# Reading the interface of a minibinder, edit by edit

The target is a flavodoxin-like domain-containing protein from Pseudomonadota.

Target sequence: MSSLLIVYHTQSGSCAALARAAREGASLEASVEVVVRRACDAGIEDLATADGLLLVAAENSGSLSGACKDFLDRVFYPAIERAVVLPYVLLVSAGNDGRGAVKQAERILRGIPLKPVAEAQIFRGVPEQKHLQLSHEAGQGLAAGLAMGIF

Starting minibinder, 68 residues: GKSIEELFDEIEEILAKNAPESRKKALMMALRQQYRAHKRNGGDPQAFIRFLQSAIPLILAYFEELRQ

In silico complex, binder last:
Amino acid sequence: MSSLLIVYHTQSGSCAALARAAREGASLEASVEVVVRRACDAGIEDLATADGLLLVAAENSGSLSGACKDFLDRVFYPAIERAVVLPYVLLVSAGNDGRGAVKQAERILRGIPLKPVAEAQIFRGVPEQKHLQLSHEAGQGLAAGLAMGIF
Amino acid sequence: GKSIEELFDEIEEILAKNAPESRKKALMMALRQQYRAHKRNGGDPQAFIRFLQSAIPLILAYFEELRQ
């Protein structure tokens, strides 16, 4: 049975809404276990037992939010040491931009290395229904690929 | 050999016969996004063709196993 880890950090509720939508989409795959963790609660054991990662991060003042950065820093060397290699999706919630958070997160994820399934998606402003639908599709698509053994 | 577009069409046809529309759409979106990421990272187009060629029998085997 494949497993998908969803890690998120939220202050305003935007990343929680995106993570919930991604979880709902991924949960359509009955053969995939979906595990959802806040970034402060996630660690190397969660990542090392997963078959895929969906990270929902915030950009604060041009940078990756502190909680997401902390998660990535804590898992970086342990993941390399344990040879963790899995597909990932990156979703970013931002006010105006999001590119700074993407750059910082992907540099760390590539260093492990994890394998991107898609270009990072940036959702600017309060999440609209179309953003929630895209997050749902991202979760469903990653989970479907895991279920079929192609990711 | 087959183009990337032909391979995407082949996978989509398999999914259309074996999966609900929403599942087909979600997986096809993931695969097309993966191709875009591959290109953005400077990936060799032939490597992605080989990936799609290898995915087809896995998808077929998955649906065959479900029938049993």

Nothing was measured in a laboratory: every structure and outcome here is a computer prediction.

## Round 1: L31F

With L31F, in the binder's second helix, the design was predicted to bind far worse than the start, which remained the incumbent, or best design so far. Leu31 had rested against the target's Phe151, whereas the new ring met the neighbouring Ile150. Binder Ala30 and Ile59 also lost their respective contacts with target Gly141 and Ile150, suggesting that the larger, stiffer side chain disturbed a close fit.

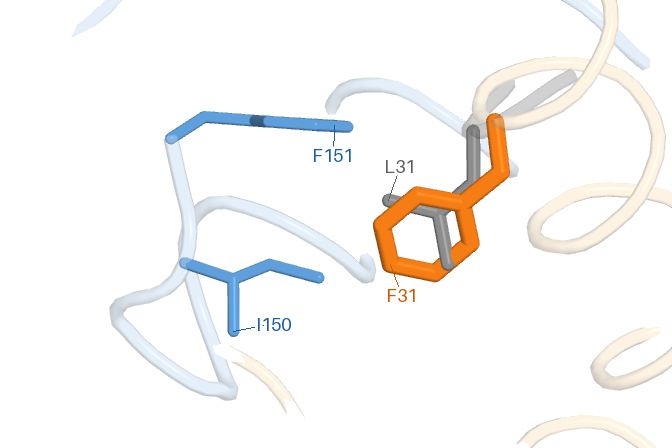
L31F beside target Ile150 and Phe151, with the old side chain in gray, the new one in orange and target residues in blue. Each close-up shows one of several predicted models, with close polar atoms joined by dashes; some don't hold up in repeat predictions, and the text doesn't count them.

## Round 2: A26N

A26N, also in helix 2, made predicted binding far worse and was dropped. The methyl group of Ala26 had lain against the target's helical Gln140. The variant could not be placed reliably on the target, so its contacts offered no explanation, although a larger, polar side chain may simply have lacked room.

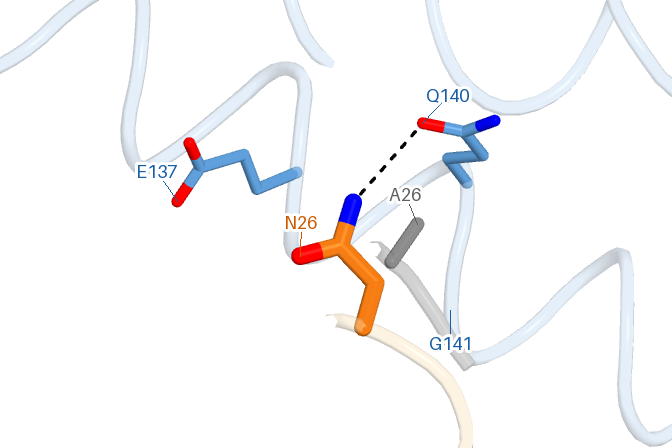
A26N with target Glu137, Gln140 and Gly141.

## Round 3: R23Q

The helix 2 edit R23Q was predicted to bind better and gave a new incumbent. Arg23 had formed a salt bridge with Glu29 in a target loop. Glutamine hydrogen-bonded to the same glutamate and also leaned on target Met148, while binder Ser22 gained a hydrogen bond to target Gln140. A shorter, uncharged side chain may suit this border between polar and hydrophobic surface, even at the price of a charge pair.

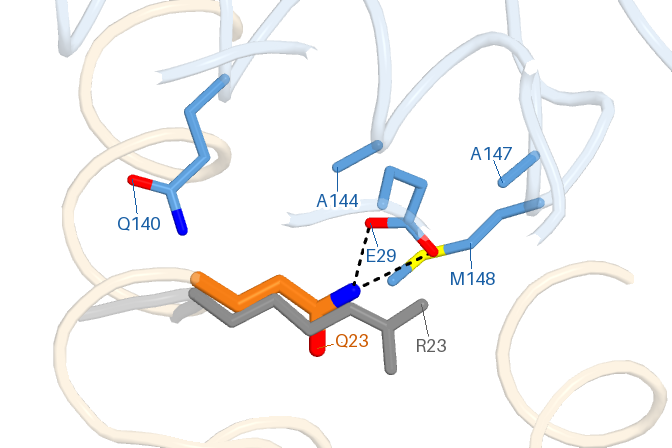
R23Q among target Glu29, Gln140, Ala144, Ala147 and Met148.

## Round 4: Q23A/R36I

Together, Q23A/R36I in helix 2 left the design predicted to bind far worse, and neither edit was kept. Ala23 gave up glutamine's contacts with target Glu29 and Met148 and only grazed Gln140. Arg36 had been in marginal contact with target Glu119, and Ile36 found no lasting partner. Shortening residue 23 was the more visible loss, but removing a positive charge near a glutamate could also have mattered.

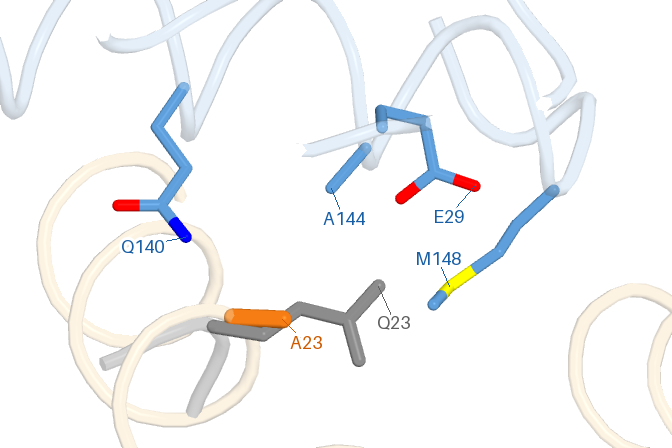
Q23A with target Glu29, Gln140, Ala144 and Met148.

## Round 5: Q23M/R40K

The variant Q23M/R40K was predicted to bind worse, so the incumbent stood. Met23 lay against target Ala144 and Met148 but lacked the hydrogen bond to Glu29. Farther along helix 2, Arg40 had formed a salt bridge with target Glu119, which the shorter lysine scarcely reached. Conserving a charge thus need not conserve its interaction, though the cost could not be assigned to either edit alone.

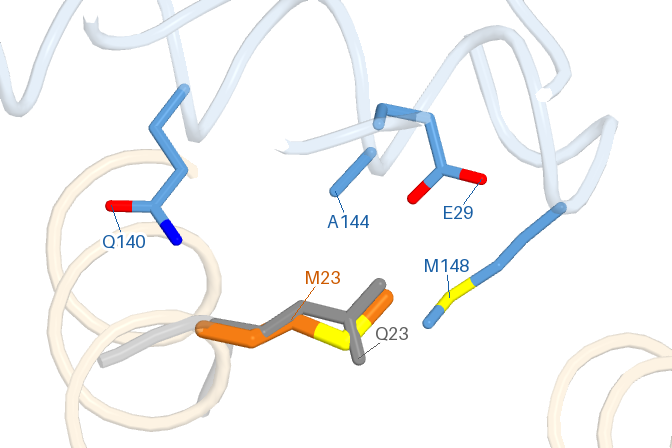
Q23M beside target Glu29, Gln140, Ala144 and Met148.

## Round 6: F63S

Predicted binding became far worse with F63S, in helix 3, and the edit was discarded. The ring of Phe63 had pressed against target Met148, a favourable pairing of aromatic and sulfur-containing side chains. The serine variant yielded no trustworthy binding arrangement. A small hydroxyl-bearing residue probably could not replace that hydrophobic surface, and it might also have loosened the binder's own fold.

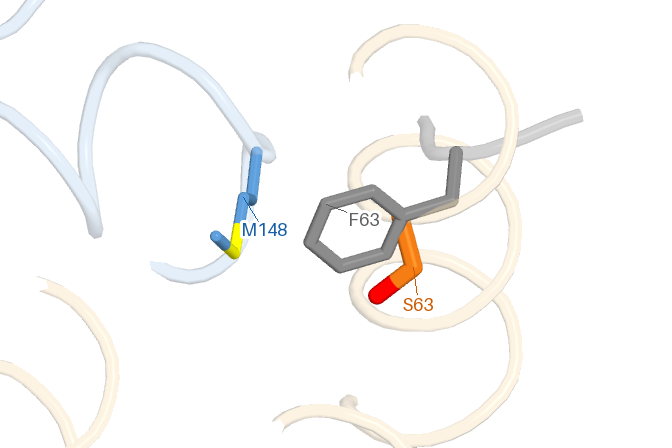
F63S near target Met148, with the variant laid onto the earlier design's pose.

## Round 7: N41D/E65R

N41D/E65R was predicted to bind better, and both edits joined R23Q in the incumbent. In helix 2, Asn41 had only brushed target Arg110, whereas the similarly sized but negative aspartate formed a salt bridge with it. In helix 3, Glu65 had lacked a stable target contact, and Arg65 just reached target Ala147.

Binder Gln34 and Ala37 gained contacts with target Phe151 and Ala118, respectively, while binder Arg40 lost its salt bridge to Glu119. The new charge pair was a plausible source of the gain, but neither edit was tried alone.

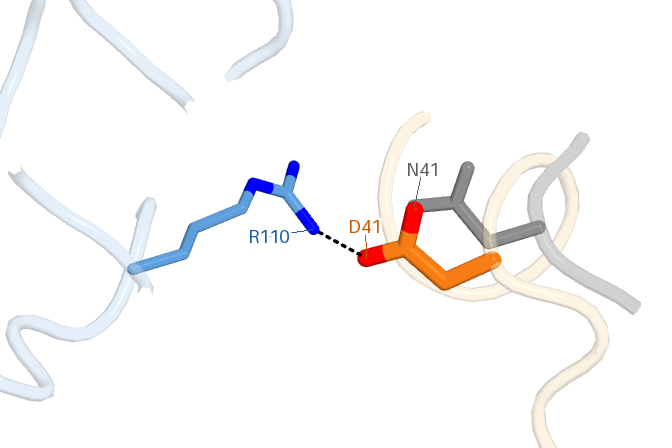
N41D beside target Arg110.

## Round 8: A26M

With A26M, the design was predicted to bind far worse, and alanine stayed. In place of alanine's contact with target Gln140, methionine reached Ala118, Gly141 and Leu142, and the binder shifted on the target. New contacts formed, including a hydrogen bond from binder Ser22 to target Glu137. However, binder Ser22, Gln23 and Lys25 lost their respective polar links to target Gln140, Glu29 and Glu137. Making room for the long side chain apparently cost more than it returned.

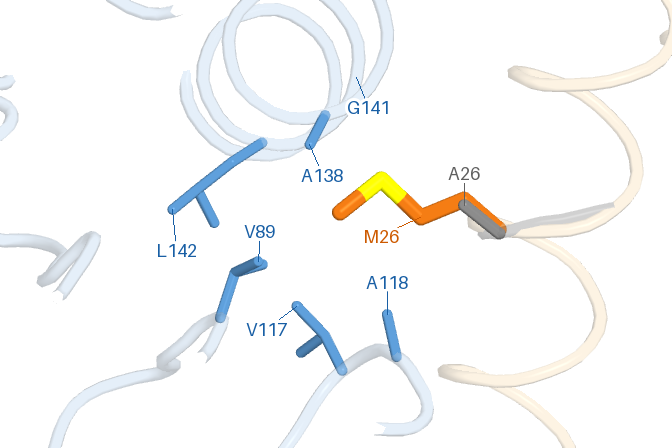
A26M with target residues including Ala118, Gly141 and Leu142, and the old binder laid onto the new pose.

## Round 9: Q34V

Q34V, in helix 2, left predicted binding about the same and was not adopted. Like glutamine, valine sat against target Val117 and Phe151, although binder Leu27 lost touch with Phe151 and binder Ala37 with target Ala118. Making this position more hydrophobic seemed to bring no advantage by itself.

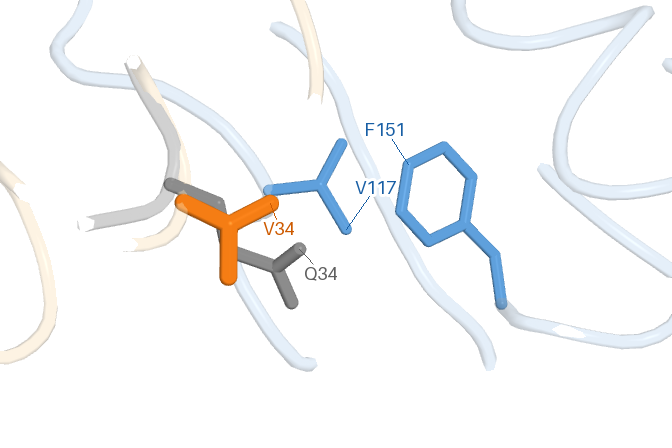
Q34V with target Val117 and Phe151.

## Round 10: A26L

The A26L variant was predicted to bind far worse and was set aside. Leucine met target Glu137 instead of Gln140. Binder Ala30 and Tyr62 picked up contacts with target Val117 and Glu29, but binder Ser22, Gln23 and Lys25 lost the same polar links as in round 8. Since asparagine, methionine and leucine all fared badly despite their differing chemistry, size was the likeliest problem.

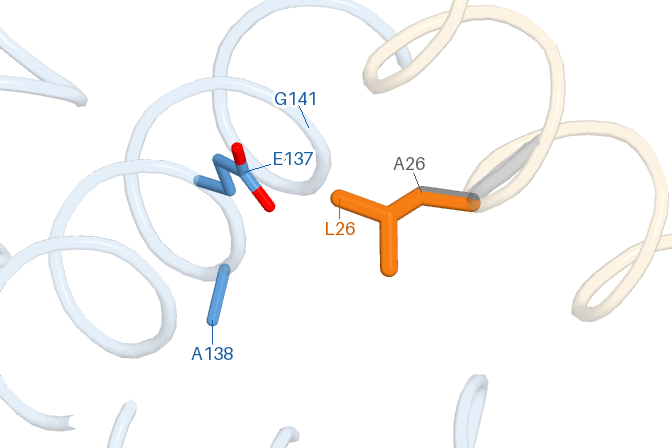
A26L near target Glu137, Ala138 and Gly141, with the old binder laid onto the new pose.

## Round 11: L58N

L58N, in helix 3, was predicted to bind far worse than the incumbent, which kept its leucine. Leu58 had nestled against target Ile150, while asparagine hydrogen-bonded to the backbone of the adjacent Gly149. Binder Leu15 also gained a contact with target Met148. An amide must shed water to enter an interface, and its hydrogen bond probably could not repay both that cost and the lost hydrophobic contact.

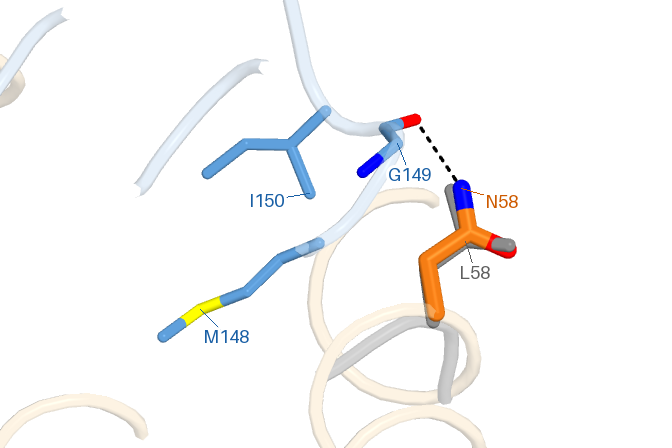
L58N beside target Met148, Gly149 and Ile150.

## Round 12: Q34H

Q34H produced a design predicted to bind better, which became the incumbent. Histidine preserved glutamine's contacts with target Val117 and Phe151 and added hydrogen bonds to the Val117 backbone from both its side chain and its own backbone. Binder Phe51 came into contact with target Phe151 as binder Leu27 left it, and binder Ile59 parted from target Ile150. The flat, polar ring may have suited a site offering both hydrophobic surface and accessible backbone.

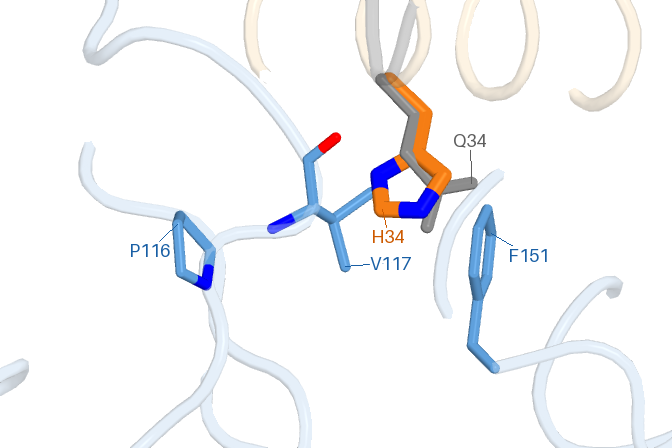
Q34H with target Pro116, Val117 and Phe151.

## Round 13: A30F/H34Q

The helix 2 pair A30F/H34Q made predicted binding worse and was not carried forward. Ala30 had touched target Gly141 and Phe151, and phenylalanine extended that reach to Val89, Val117, Ala118, Ala138 and Leu142. Gln34 kept a side-chain hydrogen bond to target Val117 but lost the bond between backbones and the Phe151 contact.

Elsewhere in the binder, Gln23, Leu27 and Gln33 gained contacts while Leu31, Ala37 and Arg40 lost some. Undoing the favourable histidine could have explained the decline, leaving the effect of Phe30 uncertain.

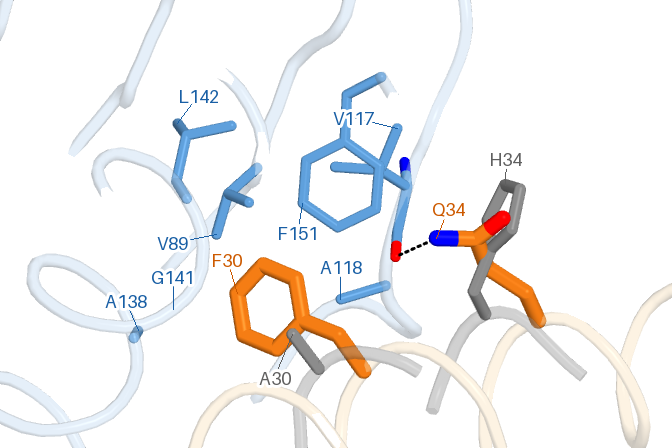
A30F/H34Q among target Val89, Val117, Ala118, Ala138, Gly141, Leu142 and Phe151.

## Round 14: Q23L

With Q23L, the design was predicted to bind about as well as before, and glutamine was retained. Leucine lost the hydrogen bond to target Glu29 and only skimmed Gln140 and Ala144. Binder Tyr62 settled against Glu29, while binder Leu27 and Leu31 lost contact with target Ile150 and Phe151, respectively. Glutamine's hydrogen bond therefore looked dispensable here, and the gain in round 3 may have owed something to removing arginine.

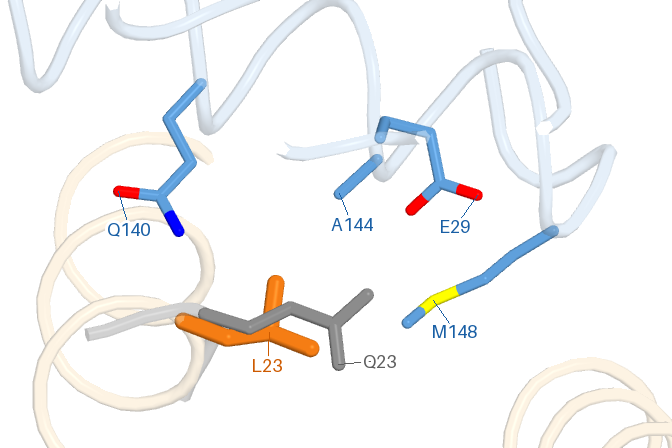
Q23L near target Glu29, Gln140, Ala144 and Met148.

## Round 15: H34K

H34K was predicted to bind worse, so histidine stayed. Lysine still lay against target Val117 and Phe151 and kept the hydrogen bond between backbones, but the side-chain bond to Val117 disappeared. Binder Leu27 and Ile59 regained contacts with target Phe151 and Ile150, while binder Ala26 lost touch with target Glu137. The comparison suggested that histidine's ring supplied a hydrogen-bonding geometry that a flexible, charged chain did not reproduce.

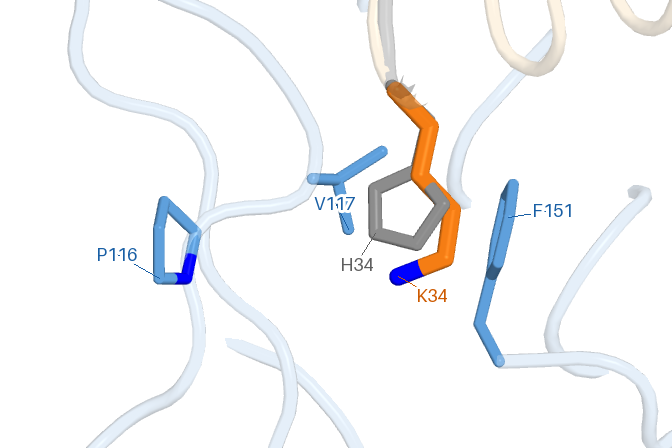
H34K beside target Pro116, Val117 and Phe151.

## Round 16: A30Y

Predicted binding was worse with A30Y, and the incumbent held. Tyrosine exchanged alanine's contacts with target Gly141 and Phe151 for Val89, Ala118 and Ala138, and hydrogen-bonded to Gln121 in a target strand. The contacts alone did not explain the decline. As in round 13, a design with a far-reaching ring here fell behind one with alanine, perhaps because the small residue allowed a closer fit.

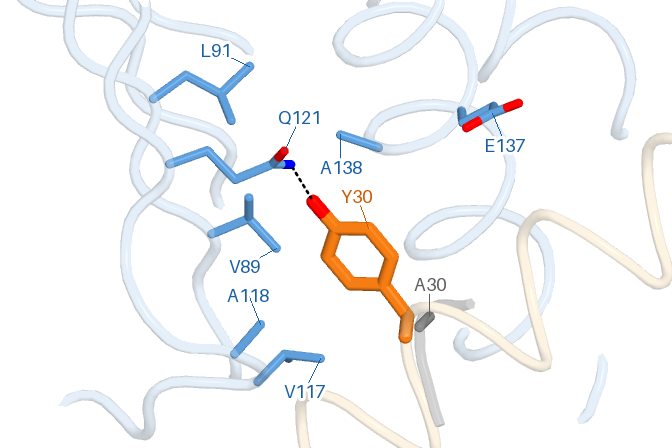
A30Y with target residues including Val89, Ala118, Gln121 and Ala138.

## Round 17: K25E

The charge reversal K25E, in helix 2, made no appreciable difference to predicted binding and was not kept. Lys25 had formed a salt bridge with target Glu137 in earlier designs, but in this incumbent it made only glancing contact, as did glutamate. Charge probably mattered little at so loose a contact.

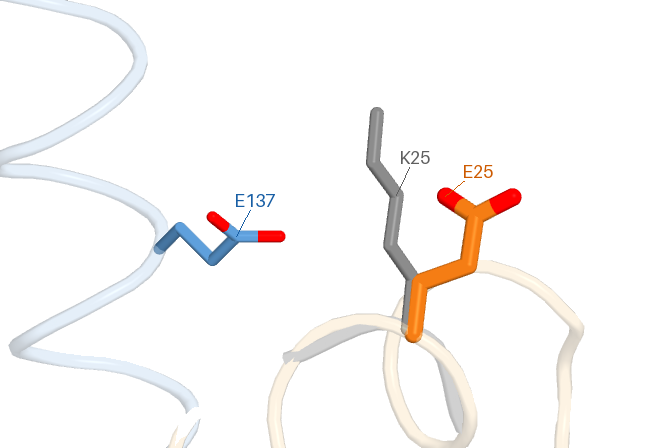
K25E beside target Glu137.

## Round 18: L27F

With L27F, in helix 2, the binder was predicted to bind worse, and leucine remained. Phenylalanine kept the contacts with target Met148 and Ile150 and added Ala144 and Gly145. However, binder Leu31 and Phe51 both came away from target Phe151, and binder Ser22 lost its hydrogen bond to target Gln140. The ring appeared to gain its contacts at its neighbours' expense.

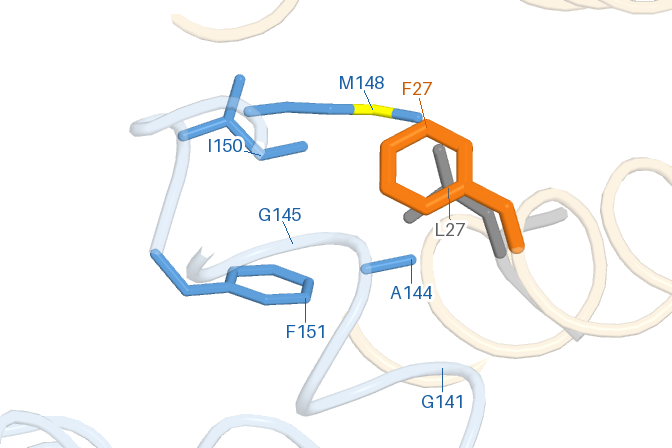
L27F among target Gly141, Ala144, Gly145, Met148, Ile150 and Phe151.

## The final design and what the target wants

The best design was the incumbent from round 12, carrying R23Q/Q34H/N41D/E65R. It was predicted to bind far better than the start, with a confidently modelled interface.

Final sequence: GKSIEELFDEIEEILAKNAPESQKKALMMALRQHYRAHKRDGGDPQAFIRFLQSAIPLILAYFERLRQ

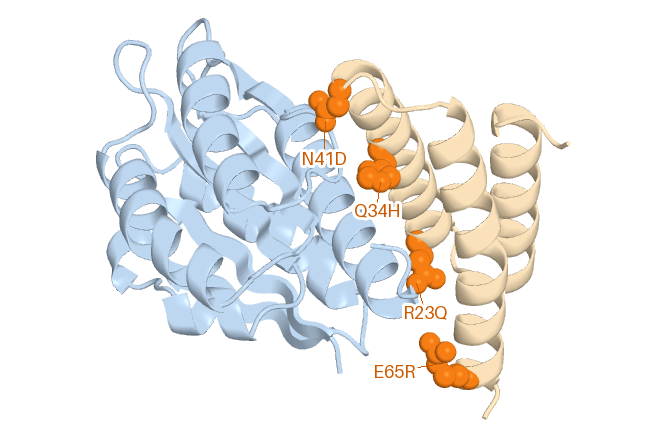
The whole final complex, with the target in pale blue, the binder in pale orange and side chains that differ from the start as orange spheres.

The predictions favoured a hydrophobic surface fitted around the target's Met148, Ile150 and Phe151. The binder supplied it through Leu27, Ala30 and Leu31 in helix 2 and Phe51, Ala55, Leu58, Ile59, Tyr62 and Phe63 in helix 3. Leucine was preferred to phenylalanine at binder positions 27 and 31, and alanine fared best at 26 and 30, facing the target helix around Gln140 and Gly141.

Around that patch, the predictions favoured histidine at binder position 34, bonded to the backbone of target Val117, and a medium-sized, uncharged residue such as glutamine or leucine at 23. Binder Asp41 paired with target Arg110, though its benefit was seen only together with Arg65. Binder Ser22, Arg40 and Tyr62 completed the polar contacts with target Gln140, Glu119 and Glu29, respectively, while position 25 tolerated either charge.

The edits to avoid, by these predictions, were above all added bulk at binder position 26, phenylalanine at 31, and small polar replacements at 58 or 63. Aromatic rings at 27 or 30 and lysine at 34 went with smaller losses. A side chain that touched more of the target was often less useful than one that left its neighbours' contacts in place.